Shaping a nanobody against the cysteine metabolism repressor

The target was the cysteine metabolism repressor from Bacillota: MKLSTRGRYGLMAMYHLAENYGEGPLSVNYIAEAEDLSVAYLEQLFSRLKTRKLVKSIRGAQGGYVLARPPEEIAIGDVISALEGEMSFSCCSAEDEISCERGEACSAKSILDRIQAQVDSVLDSMTLADMRQ

The starting binder was a nanobody: QVQLQESGGGLVQPGGSLRLSCAASGRISSSWARSWFRQAPGKEREFVAVALARRGRTFYADSVQGRFTVSRDDAKNTVYLQMNSLKPEDTAVYYCAIDNFGDEDELYDYWGQGTQVTVSS

A model of the two together, with the target as the first chain:
Amino acid sequence: MKLSTRGRYGLMAMYHLAENYGEGPLSVNYIAEAEDLSVAYLEQLFSRLKTRKLVKSIRGAQGGYVLARPPEEIAIGDVISALEGEMSFSCCSAEDEISCERGEACSAKSILDRIQAQVDSVLDSMTLADMRQ
Amino acid sequence: QVQLQESGGGLVQPGGSLRLSCAASGRISSSWARSWFRQAPGKEREFVAVALARRGRTFYADSVQGRFTVSRDDAKNTVYLQMNSLKPEDTAVYYCAIDNFGDEDELYDYWGQGTQVTVSS
């Protein structure tokens, strides 16, 4: 299980929106400058976040992005999964095409499934509001 | 190396139904998102629906919520879009897309050629 640059930069972008929540949209240019990222890259991240209903775009010269919901209603796991896809602890817990060679007979499957559930629970319980602390 | 082929489009009357299929050839991961987009004449391509692997989560554009259902059969490398209660404004070319979640700058790495859906009386 690895968090890539997409996940990290996505969380950083969402942090800016959370900090500014209720004060209007932030432009992609503003966030790109603040984090030293390319505008094109951030637009691609925001496109993904928008399709998952985590952000909304605001049109116009003073437009940009806002959170789709209050920061306390947006789970960290939702942001990560939108940008990273499935994050499985092991091949025994994954539904990936590259399944474990042992398949259903994996003797470690029970404990690895329990560990996966705890990781999922943590990601689902933490929100963007927790980043403001 | 990955190729996507949509099928199931056609002409249908308002209120009718269609089921689109998108078969993928090549190696694709079950962890990758399966999406549908559409483009009406003179308009930009717009998001329709996405099916994620984890927890069976699906998301829909507001314009199709409650009428369209996306599903996937990973054993057959196929994604489906069931379109019910079709309206003339649903007329478009429908594209499937797969996001491989790589470290690349491109977020939708594979696109199909599209299938035409026309809703008219």

The site was mostly helical and mixed in charge. On the target, the basic Arg6, Arg48, Arg52 and Lys53 shared it with the acidic Asp78, Asp96 and Asp124 and with a stretch from Ser81 to Glu86, where a helix ran into a loop. Residues are numbered sequentially along each chain, without an antibody numbering scheme. All structures and effects on binding were computed rather than measured. Each step changed the working design, meaning the best binder so far.

Step 1 was Arg54Tyr, in the binder's CDR2 loop. The starting design could not be placed reliably on the target, so the arginine had no assignable partners. The variant was predicted to bind far more tightly and became the working design. Tyr54 lay against the target's Ser81. An aromatic ring probably offered this helix a firmer packing surface than a flexible, charged chain did.

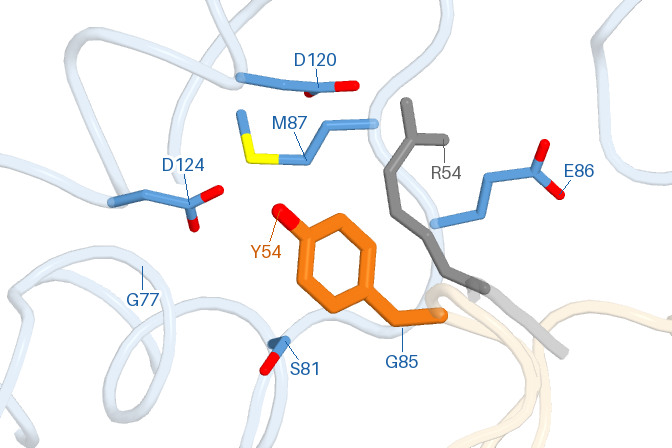
Arg54Tyr near the target's Ser81 and Glu86, with the old side chain gray, the new one orange and target residues blue. In every panel, a dashed line is a polar contact in that particular model; the text counts only contacts that most of the models share.

Step 2 combined Leu52Asp/Phe59Tyr/Tyr108Phe. Leu52 and Phe59 had rested on the target's Arg52, Phe59 also on its Lys53, and Tyr108 had grazed its Arg48. Predicted binding was tighter, and all three changes were carried forward. The binder's Asp52 formed a salt bridge with target Arg52, while the binder's Asp99 lost its own bridge to that residue. Tyr59 still lay on that arginine, and Phe108 remained peripheral. The new charge pair was a plausible source of the gain, though it was not tested alone.

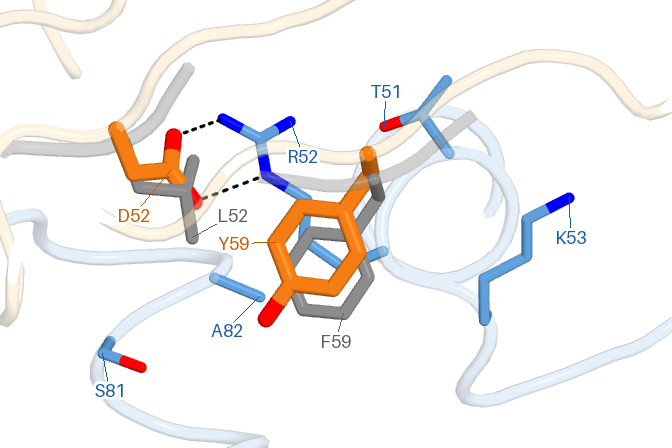
Phe59Tyr and Leu52Asp beside the target's Thr51, Arg52 and Lys53.

In step 3, Phe101Arg replaced a CDR3 residue that covered the target's Leu83, Glu84 and Gly85 and hydrogen-bonded through its backbone to target Arg6. This variant was predicted to bind more weakly and was dropped. Arg101 paired with target Glu84, and the binder's Asp99 with target Arg6, but these salt bridges apparently could not repay the lost packing. Exposed charge pairs often yield little, because water already solvates both partners well.

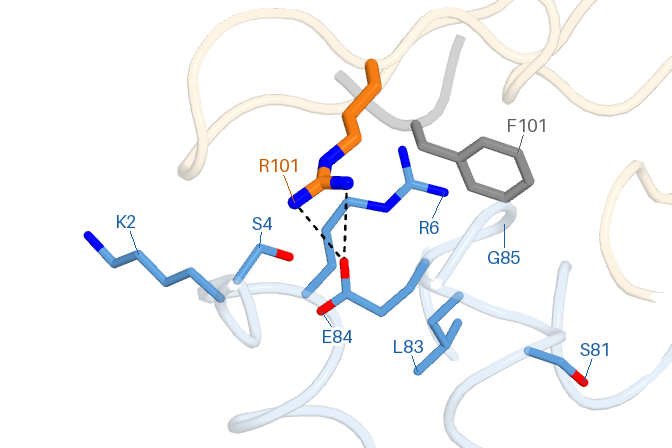
Phe101Arg with the target's Arg6, Leu83, Glu84 and Gly85.

Step 4 introduced Ser30Asp/Phe101Ile/Glu104Thr. Ser30 had no regular partner, Phe101 covered the patch just described, and Glu104 touched the target's Thr5 with a backbone hydrogen bond. Modelled binding was far weaker, so the working design stood. Ile101 still covered the patch and Thr104 made a backbone bond to target Arg6, but Asp30 sat close to target Asp96. Repulsion between the two acids may have contributed.

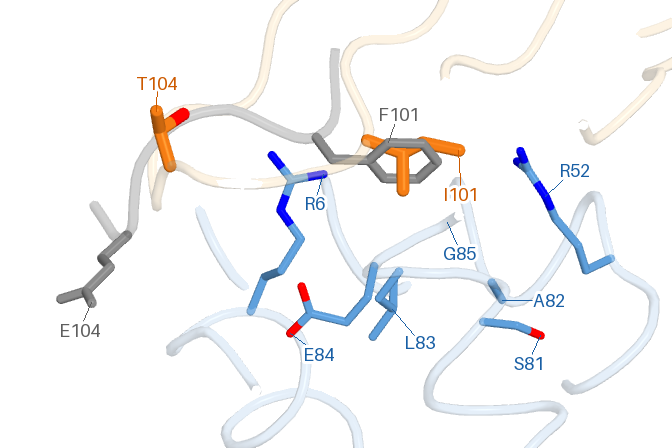
Phe101Ile and Glu104Thr with the target's Arg6 and Leu83 to Gly85.

Step 5 was Arg55Tyr/Arg57His/Glu104Ser. Arg55 and Arg57 had formed salt bridges with the target's Asp124 and Asp78, respectively, while Glu104 met its Thr5. The design was predicted to bind far more weakly and was set aside. None of the new residues held a lasting contact. The lost bridges seemed the likeliest cause, since neither tyrosine nor a mostly neutral histidine supplies arginine's charge.

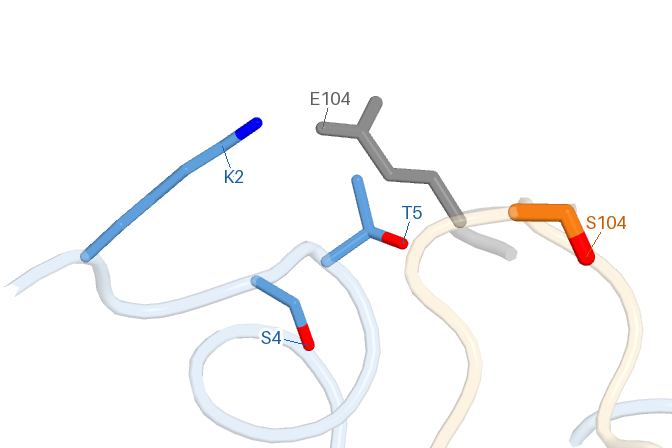
Glu104Ser near the target's Lys2, Ser4 and Thr5.

Leu107Glu, in step 6, altered a residue that lay against the target's Arg6, Gln44, Leu45 and Arg48. Predicted binding was about the same, and leucine stayed. Glu107 had no stable partner, while the binder's Asp103 gained a salt bridge to target Arg6. Either that bridge compensated, or the leucine contributed less than its contacts suggested.

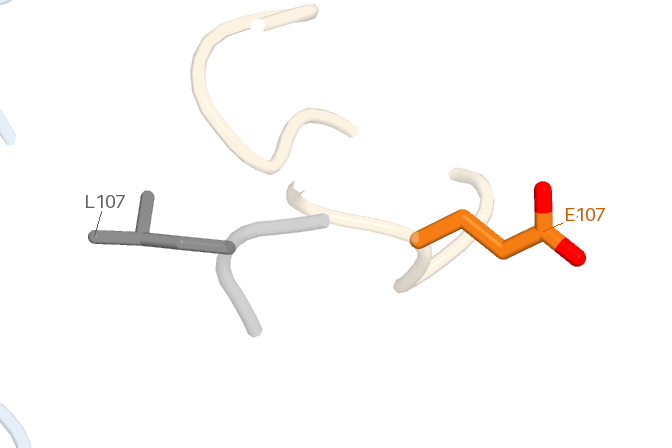
Leu107Glu, with the earlier binder superimposed on the new pose and no target residue near enough to draw.

Step 7 joined Ala33Glu/Asp52Gln/Tyr59His. All three old residues met the target's Arg52: Ala33 lightly, Asp52 through its salt bridge and Tyr59 by packing. The variant was expected to bind far more weakly and was not kept. Glu33 bridged to target Arg48 and Arg52, and His59 still packed, but Gln52 made only glancing contacts. Among other shifts, the binder's Asp109 lost its bridge to target Arg48. The placement of acids around these arginines therefore seemed to matter more than their mere presence.

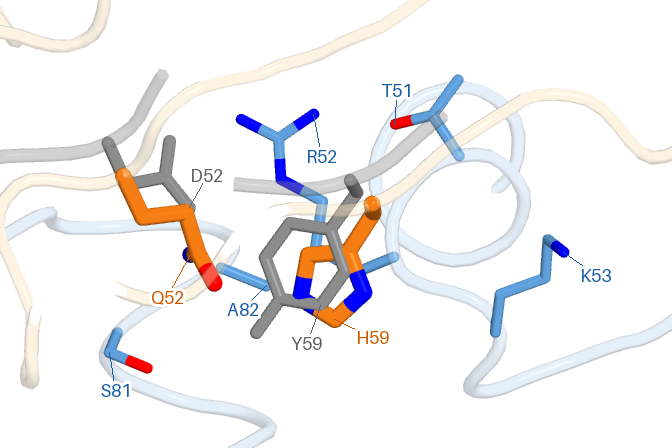
Tyr59His and Asp52Gln around the target's Arg52, Ser81 and Ala82.

Step 8 made Ser30Phe/Arg55Ile/Glu104Gly. Ser30 had been unpartnered, Arg55 paired with the target's Asp124, and Glu104 touched its Thr5. Binding was predicted to be far weaker, and the changes were discarded. The variant had no dependable placement, so its contacts could not explain the result, although isoleucine could not have preserved the salt bridge.

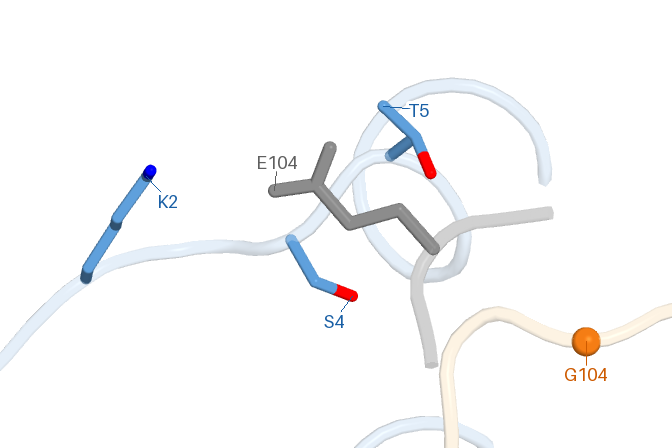
Glu104Gly overlaid on the earlier design's pose, near the target's Lys2, Ser4 and Thr5.

In step 9 came Ala53His/Asp103Glu/Asp105Tyr. Ala53 had rested on the target's Glu86, Asp103 had brushed its Arg6, and Asp105 its Thr5 and Tyr41. Predicted binding was essentially unchanged, and the working design remained. His53 hydrogen-bonded to target Glu86 and Glu103 lay against target Arg6, but Tyr105 found no partner and the binder's Leu107 left target Leu45 and Arg48. Small gains and losses may have cancelled.

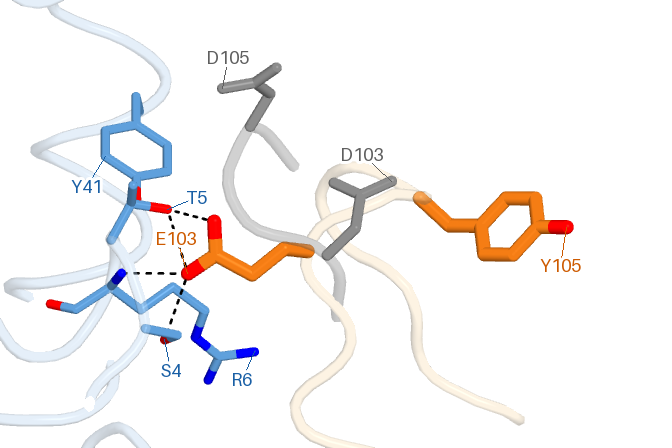
Asp103Glu and Asp105Tyr with the target's Thr5, Arg6 and Tyr41.

Step 10 was Tyr59Arg/Asp99Ala/Gly102His. Tyr59 had lain on the target's Arg52, Asp99 had bridged to its Arg48, and Gly102 had skimmed its Arg6. This design was predicted to bind far more weakly and was dropped. No trustworthy arrangement of the complex emerged. Adding a positive charge and removing a negative one beside target arginines was plausibly unfavorable, but no single change could be blamed.

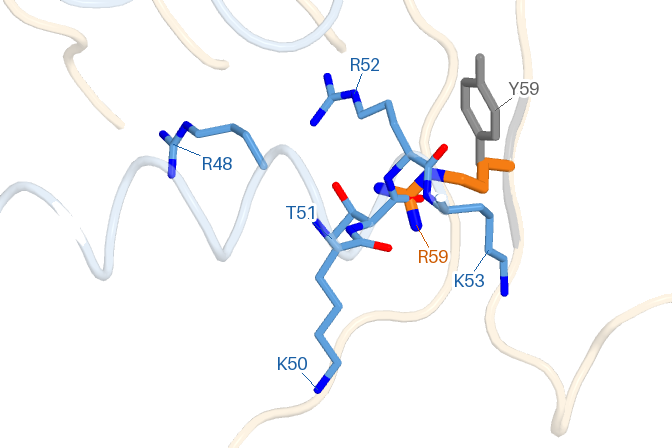
Tyr59Arg overlaid on the earlier design's pose, beside the target's Arg48, Arg52 and Lys53.

Step 11 brought Arg55Leu/Tyr59Phe/Leu107Pro. Arg55 had paired with the target's Asp124, Tyr59 had touched its Arg52, and Leu107 its Arg6, Gln44, Leu45 and Arg48. Weaker binding was predicted, and nothing was carried forward. Phe59 kept its packing, Leu55 and Pro107 lacked steady contacts, and the binder's Phe101 lost its backbone bond to target Arg6. Since position 107 had given up its contacts harmlessly in step 6, the missing salt bridge was the stronger suspect, though proline might also have distorted the loop.

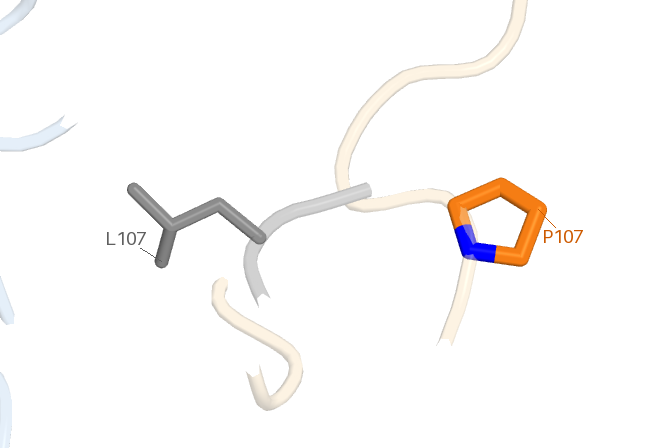
Leu107Pro, with the earlier binder superimposed on the new pose and no target residue within drawing range.

Asp103Thr, in step 12, changed a residue in only marginal contact with the target's Arg6. The variant was predicted to bind about as tightly as before, and aspartate was retained. Thr103 made the same marginal contact, suggesting that the charge here mattered little.

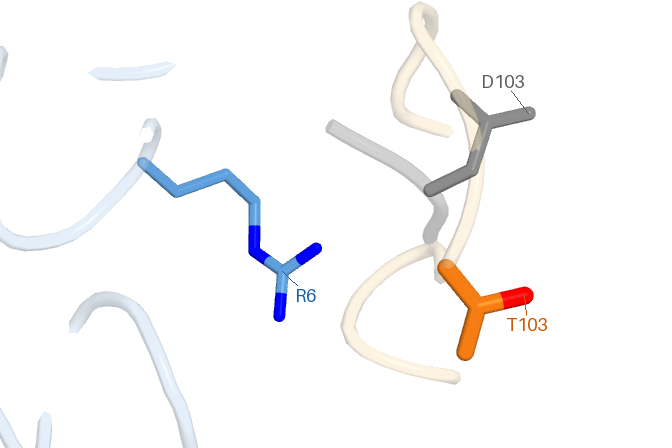
Asp103Thr beside the target's Arg6.

Step 13 made Tyr59Phe alone, removing the hydroxyl from the ring that lay on the target's Arg52. Computed binding hardly moved, and tyrosine stayed. Phe59 lay on the same arginine; elsewhere, the binder's Ser30 gained a hydrogen bond to target Asp96 and its Leu107 left target Leu45. The hydroxyl appeared dispensable, which made Phe59Tyr an unlikely source of the gain in step 2.

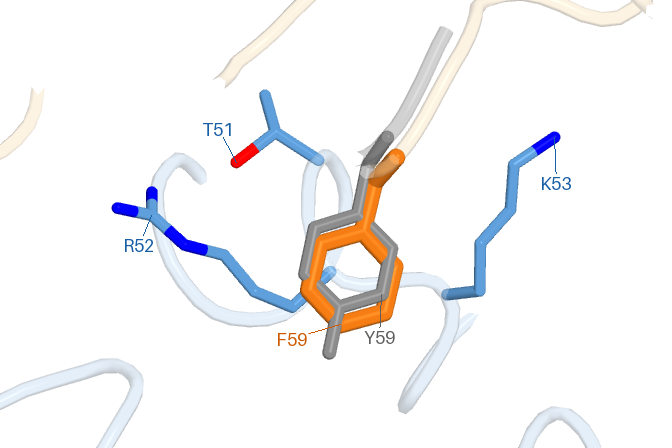
Tyr59Phe with the target's Thr51, Arg52 and Lys53.

Step 14, Arg55Asn, replaced the salt bridge partner of the target's Asp124. The design was predicted to bind more weakly, so arginine remained. Asn55 made no persistent contact, and target Arg6 lost its bond to the binder's Phe101 backbone while gaining a bridge to the binder's Asp99. This lone change showed that Arg55 mattered in the model, probably because it had both the reach and the charge to engage the acid.

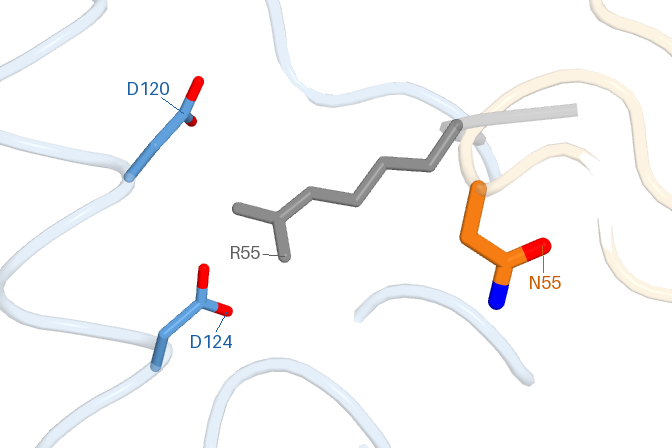
Arg55Asn near the target's Asp120 and Asp124.

Step 15 combined Tyr54Lys/Gly56Val/Asp109Trp. Tyr54 had covered the target's Ser81 and Glu86, Gly56 had no regular partner, and Asp109 had bridged to target Arg48. Predicted binding weakened greatly, and the variant was set aside. Trp109 lay against that arginine, but neither Lys54 nor Val56 held the target, and the binder's Arg55 lost its bridge to target Asp124. A disturbed CDR2 loop could explain why an unchanged neighbor suffered too.

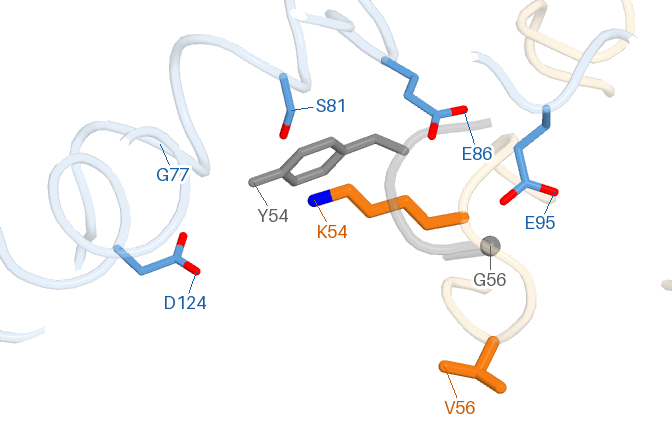
Tyr54Lys and Gly56Val with the target's Ser81, Glu86 and Asp124.

Step 16 was Tyr54Ile/Asp99Ser/Leu107Phe. Tyr54 had rested on the target's Ser81 and Glu86, Asp99 had paired with its Arg48, and Leu107 had met its Arg6, Gln44, Leu45 and Arg48. The variant was predicted to bind far more weakly and was not adopted. Phe107 kept those partners and added target Tyr41, but Ile54 and Ser99 only grazed the target. The binder also lost the Arg55 salt bridge and the Phe101 backbone bond. Both variants that replaced Tyr54 had lost that bridge, hinting that the ring helped position its neighbor, though each carried other changes.

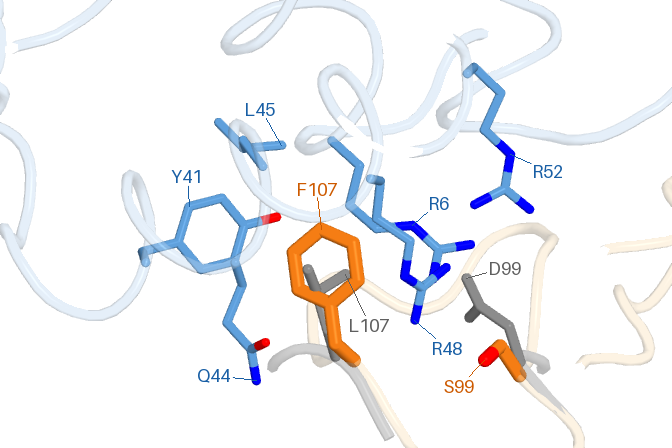
Leu107Phe and Asp99Ser among the target's Arg6, Tyr41, Gln44, Leu45 and Arg48.

Step 17 introduced Ile28Thr/Ser31Asn/Glu104Asn. In CDR1, Ile28 had no regular partner and Ser31 had brushed the target's Gly85 and Glu86; in CDR3, Glu104 had bonded to target Thr5. Tighter binding was predicted, and this became the working design. Asn31 packed against target Glu86 and hydrogen-bonded to its backbone, while Thr28 just reached target Asp96. Asn104 had no lasting contact, and target Arg6 exchanged its bond to the binder's Phe101 for a bridge to the binder's Asp99. The Asn31 bond was a plausible but unisolated contributor, and the contact with target Thr5 appeared expendable.

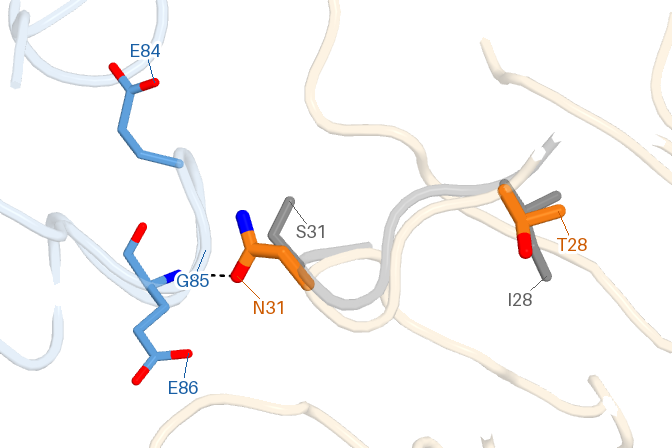
Ser31Asn and Ile28Thr with the target's Glu84, Gly85 and Glu86.

Step 18 made Val50Tyr/Tyr59His/Leu107Gly. Val50 and Tyr59 had both lain against the target's Arg52, and Leu107 against its Gln44. The design was predicted to bind far more weakly and was discarded. Its position on the target was too uncertain for contacts to be read. Crowding by the larger Tyr50 or loosening of CDR3 by glycine could only be conjectured.

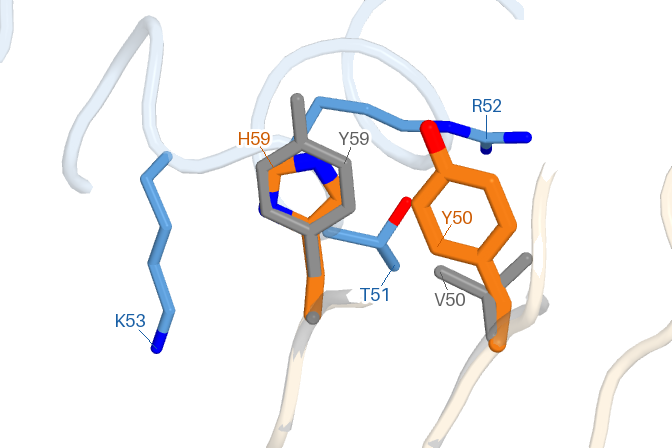
Tyr59His and Val50Tyr overlaid on the earlier design's pose, beside the target's Thr51, Arg52 and Lys53.

The best design overall came from step 17 and carried Ile28Thr/Ser31Asn/Leu52Asp/Arg54Tyr/Phe59Tyr/Glu104Asn/Tyr108Phe. It had a confidently modelled interface and was predicted to bind far more tightly than the start.

Its sequence was: QVQLQESGGGLVQPGGSLRLSCAASGRTSSNWARSWFRQAPGKEREFVAVADAYRGRTYYADSVQGRFTVSRDDAKNTVYLQMNSLKPEDTAVYYCAIDNFGDNDELFDYWGQGTQVTVSS

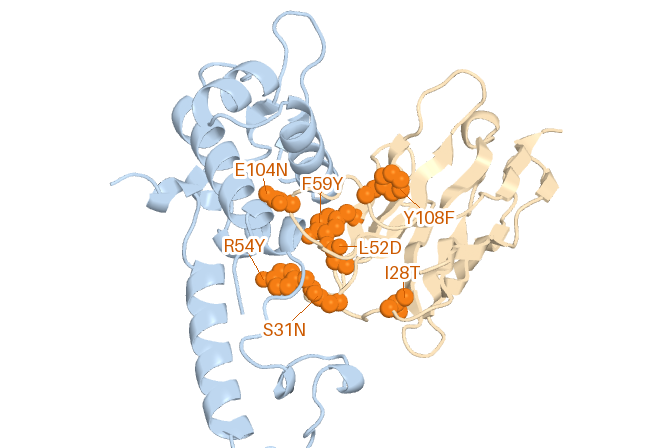
The whole final complex, with the target pale blue, the binder pale orange and side chains that differ from the start as orange spheres.

For this target, the predictions favored packing along its Ser81 to Glu86 stretch, supported by well-placed opposite charges. The binder's Tyr54 and Phe101 supplied the packing, and each ring outperformed arginine in a single change; its Asn31 added a hydrogen bond to the target's backbone. Long, basic side chains at binder positions 55 and 57 met the target's Asp124 and Asp78, with the firmer evidence for position 55. The binder's Asp52 met target Arg52, which its Val50 and Tyr59 also touched, and its Asp99 met target Arg6 and Arg48. Framework residues Phe47, Tyr60 and Asp62 contacted the target's Thr51 or Lys53 but were never varied.

The predictions tolerated phenylalanine at binder position 59, threonine at 103 and glutamate at 107. They argued against trading ring packing for a salt bridge or removing Arg55. Less directly, through combined changes, they also argued against placing an acid beside the target's Asp96 or stripping away the acids that faced its Arg48 and Arg52.